# Nanobody substitutions against the toxin RelE

Our target was the addiction module toxin RelE from Coriobacteriaceae: MAYKLEILESARRDEEDIVRYLARDAGSPAAALKFMDELDARAHSIQLSPFSRPLCLDASLAEAGYRSFAIMSYVVLYLVKEDTVYIARIFHQRQDYAGYVYVDESN

Our starting nanobody, numbered sequentially along its chain, was this: QLQLVESGGGLVQAGGSLRLSCTASGSTFKMGWFRQGPGKEREFVASIRWSGIITYYVDSVKGRFTISRDNAKNTLYLQMNSLKSEDTAVYYCAAVTLGGYGAYSHWGKGTRVTVSS

Predicted structure:
């Protein structure tokens, strides 16, 4: 079964913030480009094997069906729903993000 | 200052093929092709993220057009096959910069594609 891949608006905003931080504030365009390459490669890999990652350790996220993978110092949260992988949020690994995840509207 | 230069436009018969190129003077978050037909508003055609792996197309060109990029050459391509008269337009290369807010902020001057019956 081929899964669709969707990067939700919330994740797109998170990505843009991270890329801006890495390229401008941290002064490393190379790190920004690496982040973008790794995100797309890993998202594609997840699209091929969506259940290869365990549910999140946080009970609320796990109950909602969230799984994750890491890119550099960042954690990417995703959800599998029907035939689609939704990339939902991207947080820094030191962030307490469990309370900020819930974005299931595609508007 | 990021600059985008298109090439490869021309006159082609319906059913024919063209490959457009766009050379960028630097790295980009994503790039895209837009087009403006006679008397029409500019419309999205295709986009590609930095990695080259994730692409998007308007429905009317799916299966006929292929977007790609070569990051070593900072060059964006649009392979246009099975061309139709409704594909006649000026084609613009556009880019979202690494520090941008997701908007296409940089545009080329365009390259004209004319598809004859």
């Amino acid at each position: 079964m081929a899964y669709k891949l969707e990067i939700l608006e919330s994740a797109r905003r998170d990505e843009e913030d991270i890329v801006r931080y890495l390229a401008r504030d941290a002064g490393s365009p190379a790190a920004a480009l690496k982040f973008m390459d790794e995100l797309d490669a890993r998202a594609h890999s997840i699209q091929l094997s969506p259940f290869s990652r365990p549910l999140c350790l946080d009970a609320s996220l796990a109950e909602a069906g969230y799984r994750s993978f890491a890119i550099m110092s960042y954690v990417v949260l995703y959800l599998v729903k029907e035939d689609t992988v939704y990339i939902a949020r991207i947080f820094h690994q030191r962030q307490d993000y469990a309370g900020y995840v819930y974005v299931d509207e595609s508007n | 200052q990021l600059q985008l230069v298109e090439s490869g436009g021309g006159l082609v018969q319906a059913g024919g093929s063209l490959r457009l190129s766009c050379t960028a003077s630097g790295s980009t978050f994503k790039m895209g092709w837009f087009r403006q037909g006679p008397g029409k508003e500019r419309e999205f055609v295709a986009s590609i993220r930095w990695s080259g792996i994730i692409t998007y197309y308007v429905d009317s060109v799916k299966g006929r057009f292929t977007i790609s990029r070569d990051n070593a050459k900072n060059t964006l391509y649009l392979q246009m096959n099975s061309l139709k008269s409704e594909d006649t337009a000026v084609y613009y290369c556009a880019a979202v910069t690494l520090g941008g807010y997701g908007a296409y902020s940089h545009w080329g001057k365009g390259t004209r594609v004319t598809v004859s019956s």

Every structure and every verdict on binding here came from computational prediction, and none was measured.

## Round 1: R49->K + I54->L

When R49->K + I54->L was modeled, the complex was greatly destabilized. In the starting design, our first baseline, binder R49 formed salt bridges with target E15 and D40 and lay against target I7, while binder I54 rested on target L5 and D40. The variant could not be placed reliably. Both substitutions looked conservative, but lysine lacks arginine's broad guanidinium group, and leucine branches differently from isoleucine. Either difference might have spoiled the fit.

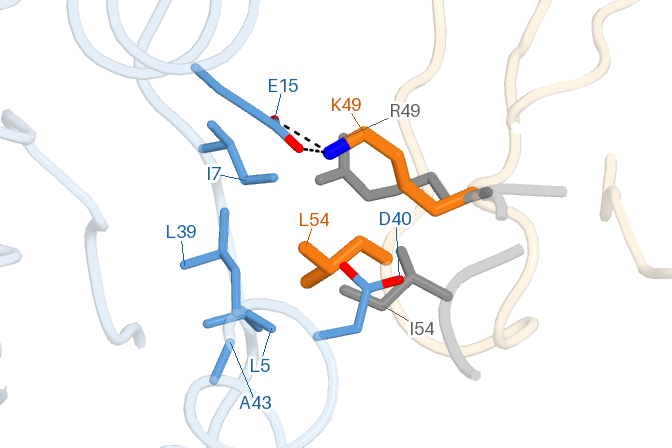
R49->K + I54->L is shown with old side chains in gray, new ones in orange, and target residues, including L5, I7, E15 and D40, in blue. Only one of the repeated predictions is pictured each time, with dashes for its possible hydrogen bonds; the discussion ignores those that don't recur across predictions.

## Round 2: S51->Y

The variant S51->Y gave a large loss of predicted affinity. The binder's small serine had sat against target D40 and hydrogen-bonded to it, and with tyrosine no dependable binding arrangement emerged. Tyrosine also has a hydroxyl, but carries it at the far end of a ring, for which there was probably too little room.

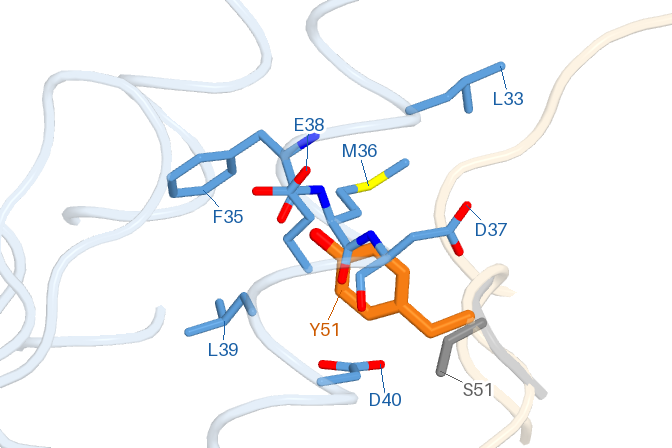
S51->Y is laid onto the baseline's pose, near target M36, D37 and D40.

## Round 3: I53->T + I54->T

With I53->T + I54->T, predicted binding deteriorated sharply against the baseline. Binder I53 had leaned on target A41 and H44, and its neighbor I54 on target L5 and D40. The variant's position on RelE was uncertain. Threonine keeps isoleucine's branching but is smaller and more polar, so we might infer that this patch needed more hydrocarbon from at least one of the two positions.

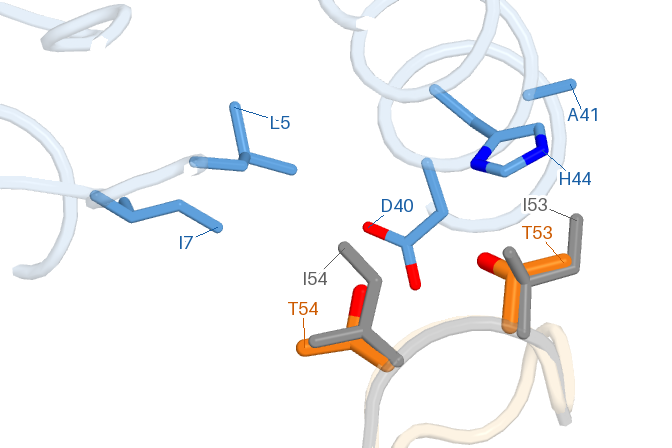
I53->T + I54->T is overlaid on the baseline's pose, with target L5, D40, A41 and H44.

## Round 4: F29->M + I54->V

After F29->M + I54->V, the nanobody was expected to bind far more loosely. The ring of binder F29 had lain against target E15, E16 and M36. Methionine replaced that flat surface with a flexible chain, while valine shortened the side chain facing target L5 and D40. No convincing complex resulted, and we could not divide the blame between them.

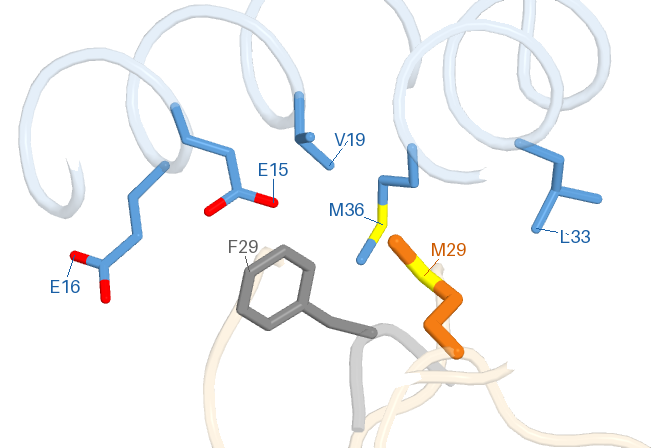
F29->M appears beside target E15, E16, V19, L33 and M36.

## Round 5: F29->L

F29->L alone was predicted to make a much worse binder. Here the phenylalanine was the only thing changed, and its packing against target E15, E16 and M36 gave way to an unresolved placement. Since leucine is also hydrophobic, greasiness alone seemed insufficient. The size or flatness of the ring probably mattered.

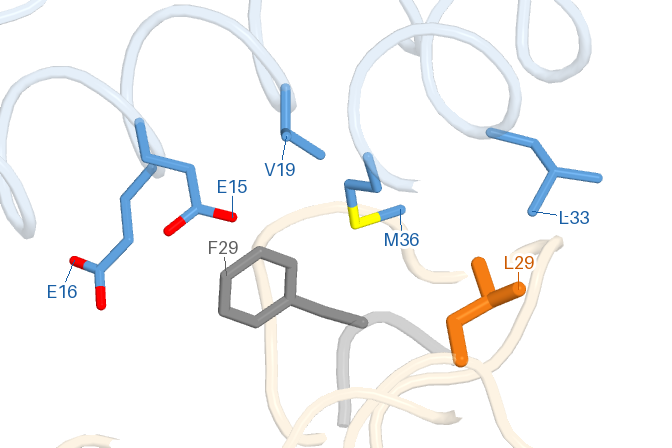
F29->L is shown among target E15, E16, V19, L33 and M36.

## Round 6: I53->T + A103->K

For I53->T + A103->K, the predicted outcome was a loss of affinity. Binder A103 had made no lasting contact with RelE, whereas I53 had covered target A41 and H44. That made the threonine the more natural suspect, although the variant offered no trustworthy structure in which to check. The starting design remained our baseline.

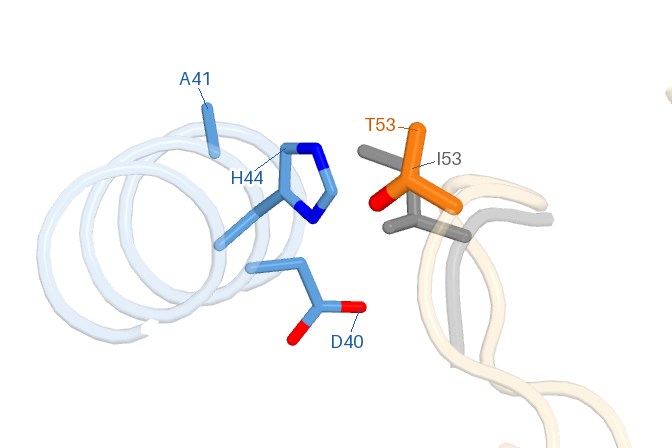
I53->T is drawn with target D40, A41 and H44.

## Round 7: G102->E + A103->K

When G102->E + A103->K was modeled, the complex was stabilized. Binder G102 had only grazed target E16, and the new glutamate put a negative charge near that acid, which would ordinarily be unfavorable. Binder K103, like the alanine before it, had no steady partner on the target. The contacts therefore did not explain the gain. Both substitutions went into the new baseline.

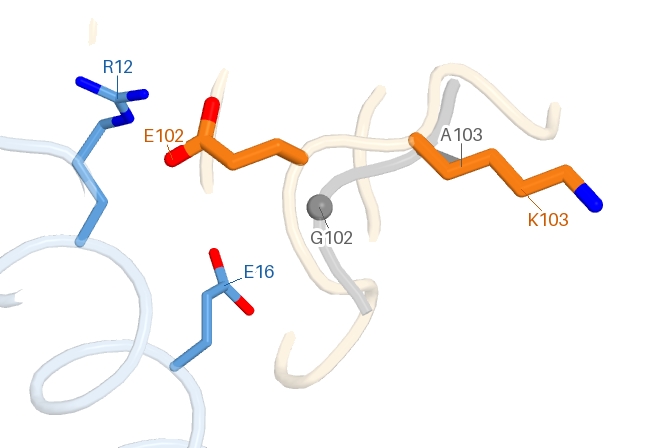
G102->E + A103->K is shown with target R12 and E16.

## Round 8: G99->P

The variant G99->P showed a steep drop in predicted affinity. Binder G99 had lightly brushed target E16, V19 and R20, and the proline version found no well-defined seat. Proline restricts the backbone and has no amide hydrogen to donate, so it may have kept this loop from lying along the target's helix.

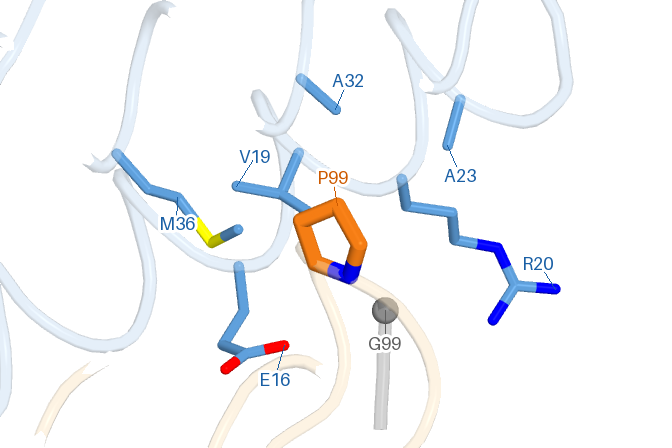
G99->P is superimposed on the baseline's pose, near target E16, V19 and R20.

## Round 9: L98->S + Y101->N

With L98->S + Y101->N, computed binding fell below the baseline. Binder L98 had nestled among target V19, A23, L33 and M36, but serine merely skimmed target E16. Binder Y101 had lain on target E16, D17 and R20, hydrogen-bonding to D17, while asparagine held no steady contact.

The nanobody also shifted. Its Y56 gained a hydrogen bond to the backbone of target L5 and its E102 met target R12, but its S27 left target L33 and its F29 left target E15. The new contacts apparently did not make up for the lost ones.

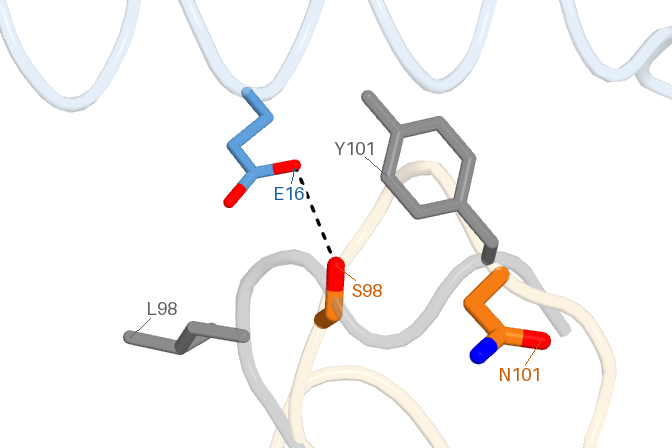
L98->S + Y101->N is shown near target E16, with the old binder laid onto the new pose.

## Round 10: S51->V + I54->K

After S51->V + I54->K, much looser binding was predicted, and the nanobody had no reliable orientation. Valine could not offer the hydroxyl that binder S51 had presented to target D40. Lysine at binder position 54 might have paired with that same acid, but it also brought a charge toward hydrophobic target L5. Either substitution could have done the damage.

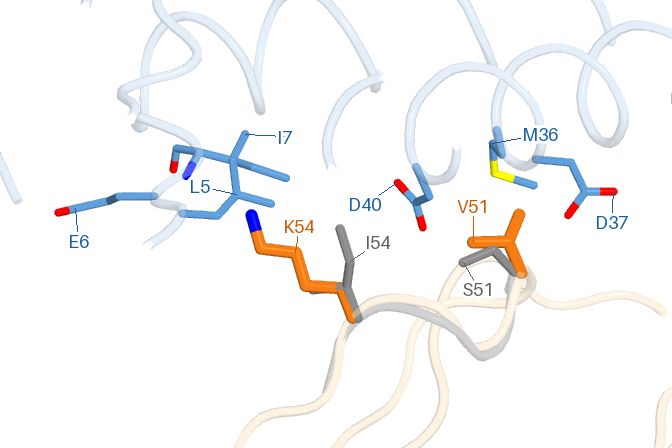
S51->V + I54->K is laid onto the baseline's pose, beside target L5, I7, D37 and D40.

## Round 11: S51->R + I53->W

S51->R + I53->W came out of the modeling as probably a far worse binder. The baseline's contacts, serine with target D40 and isoleucine with target A41 and H44, had no credible structure to replace them. Arginine near an aspartate sounds attractive, but both new side chains were much bulkier, and crowding against this helix was a plausible cause.

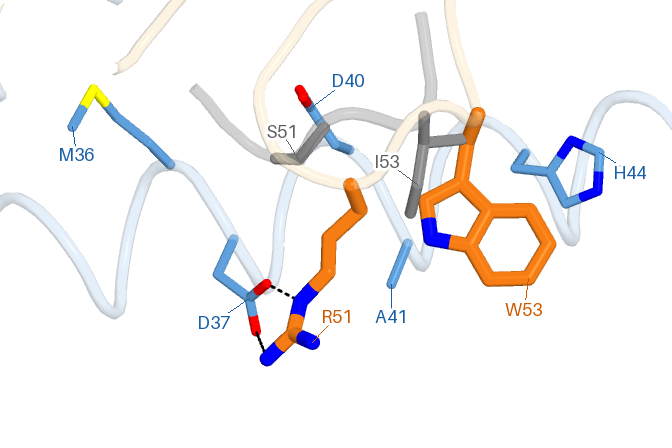
S51->R + I53->W appears with target M36, D37, D40, A41 and H44.

## Round 12: S27->T + E102->G

For S27->T + E102->G, the prediction was a gain of affinity. Binder T27 touched target L33 more lightly than serine had, and restoring glycine at 102 removed the negative charge beside target E16. Elsewhere, hydrogen bonds appeared from binder Y56 to the backbone of target L5, from the binder's G99 backbone to target E16, and from binder Y101 to target R20. In exchange, Y101 stopped packing against that arginine, and binder L98 left target L33 and M36.

Relief of repulsion may have let the loop settle, though neither substitution was tested alone. This became the baseline, with K103 still in place.

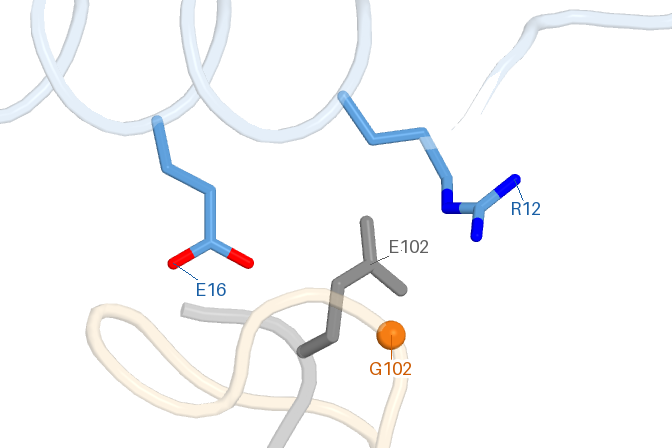
E102->G is shown next to target R12 and E16.

## Round 13: I53->L + G100->Q

When I53->L + G100->Q was modeled, the complex was destabilized. Binder L53 still reached target A41 but no longer H44. The backbone of binder G100 had hydrogen-bonded to target E16, whereas glutamine made no persistent contact. Binder F29 also slipped off target E16 and V19, and binder Y56 lost its bond to target L5, suggesting that the disturbance had spread across the interface.

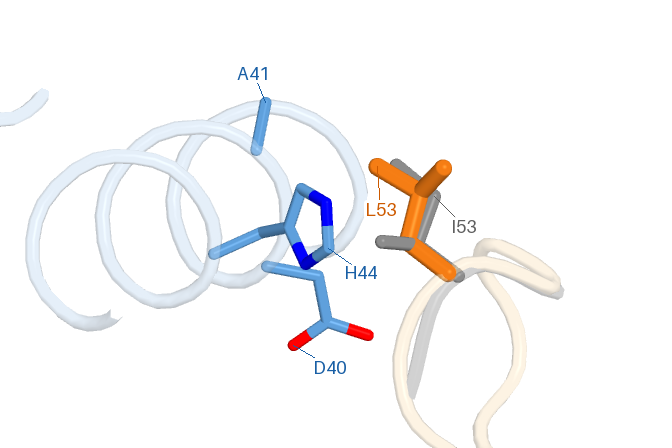
I53->L is drawn alongside target D40, A41 and H44.

## Round 14: K30->E

The variant K30->E gave a gain in predicted affinity. The binder's lysine had found no regular partner on RelE, but glutamate formed a salt bridge with target R12. Binder L98 also picked up packing against target R24, while binder R49 came near the like charge of target R12. Because this substitution stood alone, we could give it the credit, most plausibly through charge pairing. E30 joined the baseline.

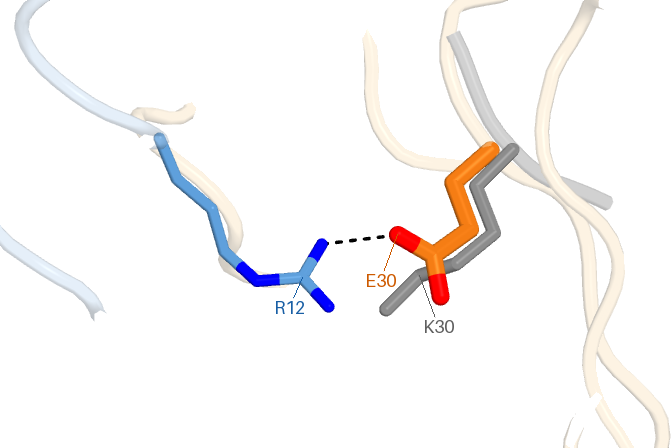
K30->E is shown with target R12.

## Round 15: E30->K + I54->V

With E30->K + I54->V, predicted binding deteriorated severely against the baseline. The salt bridge to target R12 disappeared, while valine still touched target L5 and D40. Binder F29 regained target E15 and binder R49 was no longer near target R12, but binder L98 lost target R24 and the binder's G100 backbone lost its bond to target E16. The fall was larger than the preceding gain, hinting that the shorter valine carried a cost of its own.

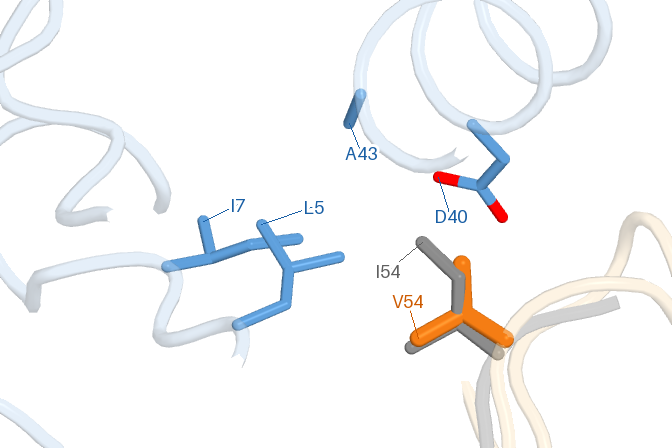
I54->V appears among target L5, I7, D40 and A43.

## Round 16: W50->Y + G100->Y

After W50->Y + G100->Y, the nanobody was expected to bind about as before. Tyrosine at binder position 50 covered target L33 and M36, as tryptophan had. Tyrosine at 100 kept the hydrogen bond to target E16, which came from the backbone and so did not require glycine. Binder L98 lost touch with target R24, but the substituted positions seemed to do their old jobs. The baseline stayed as it was.

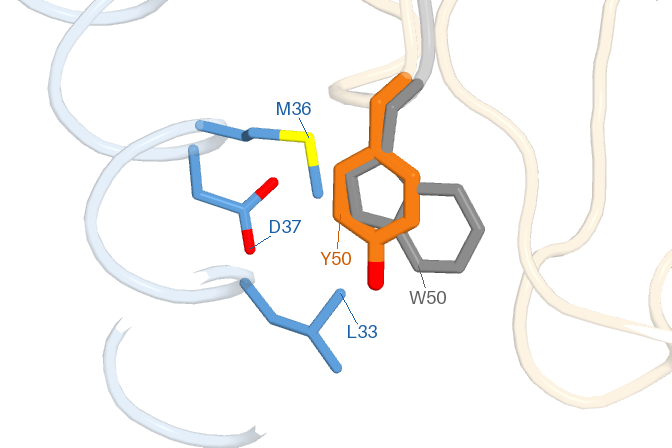
W50->Y is shown against target L33, M36 and D37.

## Round 17: E30->R

E30->R was predicted to make a worse binder. Where the binder's glutamate had paired with target R12, arginine now set one positive charge near another. We had thus seen both lysine and arginine fare worse than glutamate here, which supported charge complementarity as the explanation.

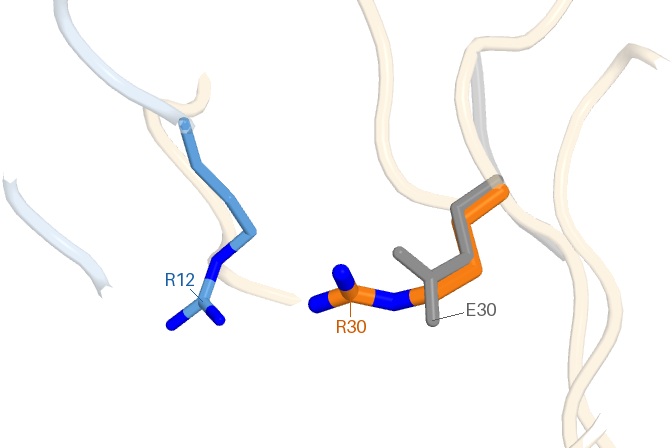
E30->R is drawn beside target R12.

## Round 18: Y101->Q

For Y101->Q, the predicted outcome was essentially no change in affinity. Binder Y101 had rested on target R13 and E16 and hydrogen-bonded to target D17 and R20. Glutamine gave up those contacts but kept the backbone bond to target E16, and a neighboring backbone bond to that acid passed from binder G100 to G102. The main chain may have mattered more here than the ring. The substitution was not carried forward.

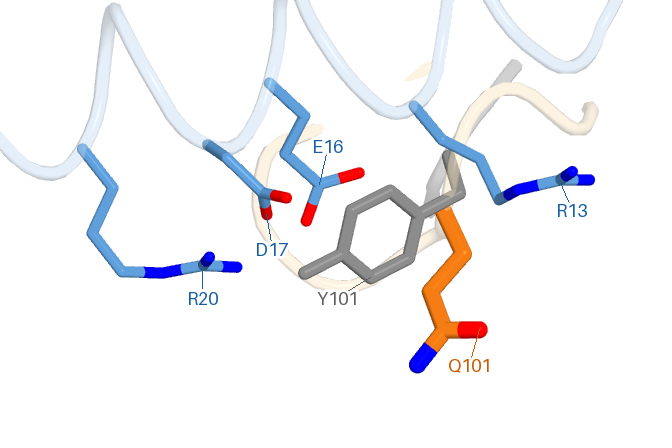
Y101->Q is shown with target R13, E16, D17 and R20.

## The best design and what RelE wanted from a binder

The best design overall was the baseline from round 14: QLQLVESGGGLVQAGGSLRLSCTASGTTFEMGWFRQGPGKEREFVASIRWSGIITYYVDSVKGRFTISRDNAKNTLYLQMNSLKSEDTAVYYCAAVTLGGYGKYSHWGKGTRVTVSS

It differed from the start by S27->T + K30->E + A103->K, ranked far above it in predicted binding, and had a confidently modeled interface. Of those substitutions, only K30->E had been tested alone.

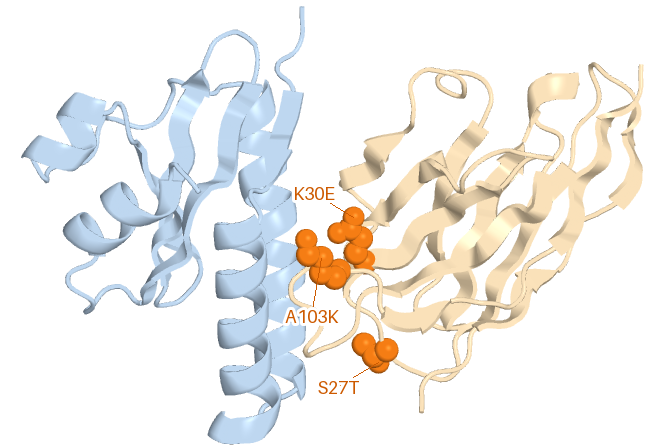
The whole final complex is shown with the target in pale blue, the binder in pale orange, and the side chains that differ from the start as orange spheres.

So what should we take away? The predictions favored an acid at binder position 30, facing target R12, and aromatic rings near target M36: phenylalanine at binder 29, and tryptophan or apparently tyrosine at 50. Around target D40 they favored keeping the binder's closely fitted cluster, with R49 for salt bridges, small S51 for its hydrogen bond, I53 against target A41 and H44, and I54 against target L5, whose backbone also bonded to binder Y56. The evidence for positions 49, 53 and 54 came only from paired substitutions.

Along the target helix bearing E16, the favored arrangement had binder L98 supplying packing and the backbone of binder residues 99 to 101 hydrogen-bonding to that glutamate. Variants with tyrosine at 100 or glutamine at 101 kept backbone bonds to it and were tolerated.

The predictions argued against a positive charge at binder 30, leucine in place of the ring at 29, a bulky residue at 51 and proline at 99. Every variant that altered either isoleucine at 53 or 54 also fared worse, so even conservative substitutions there deserved caution.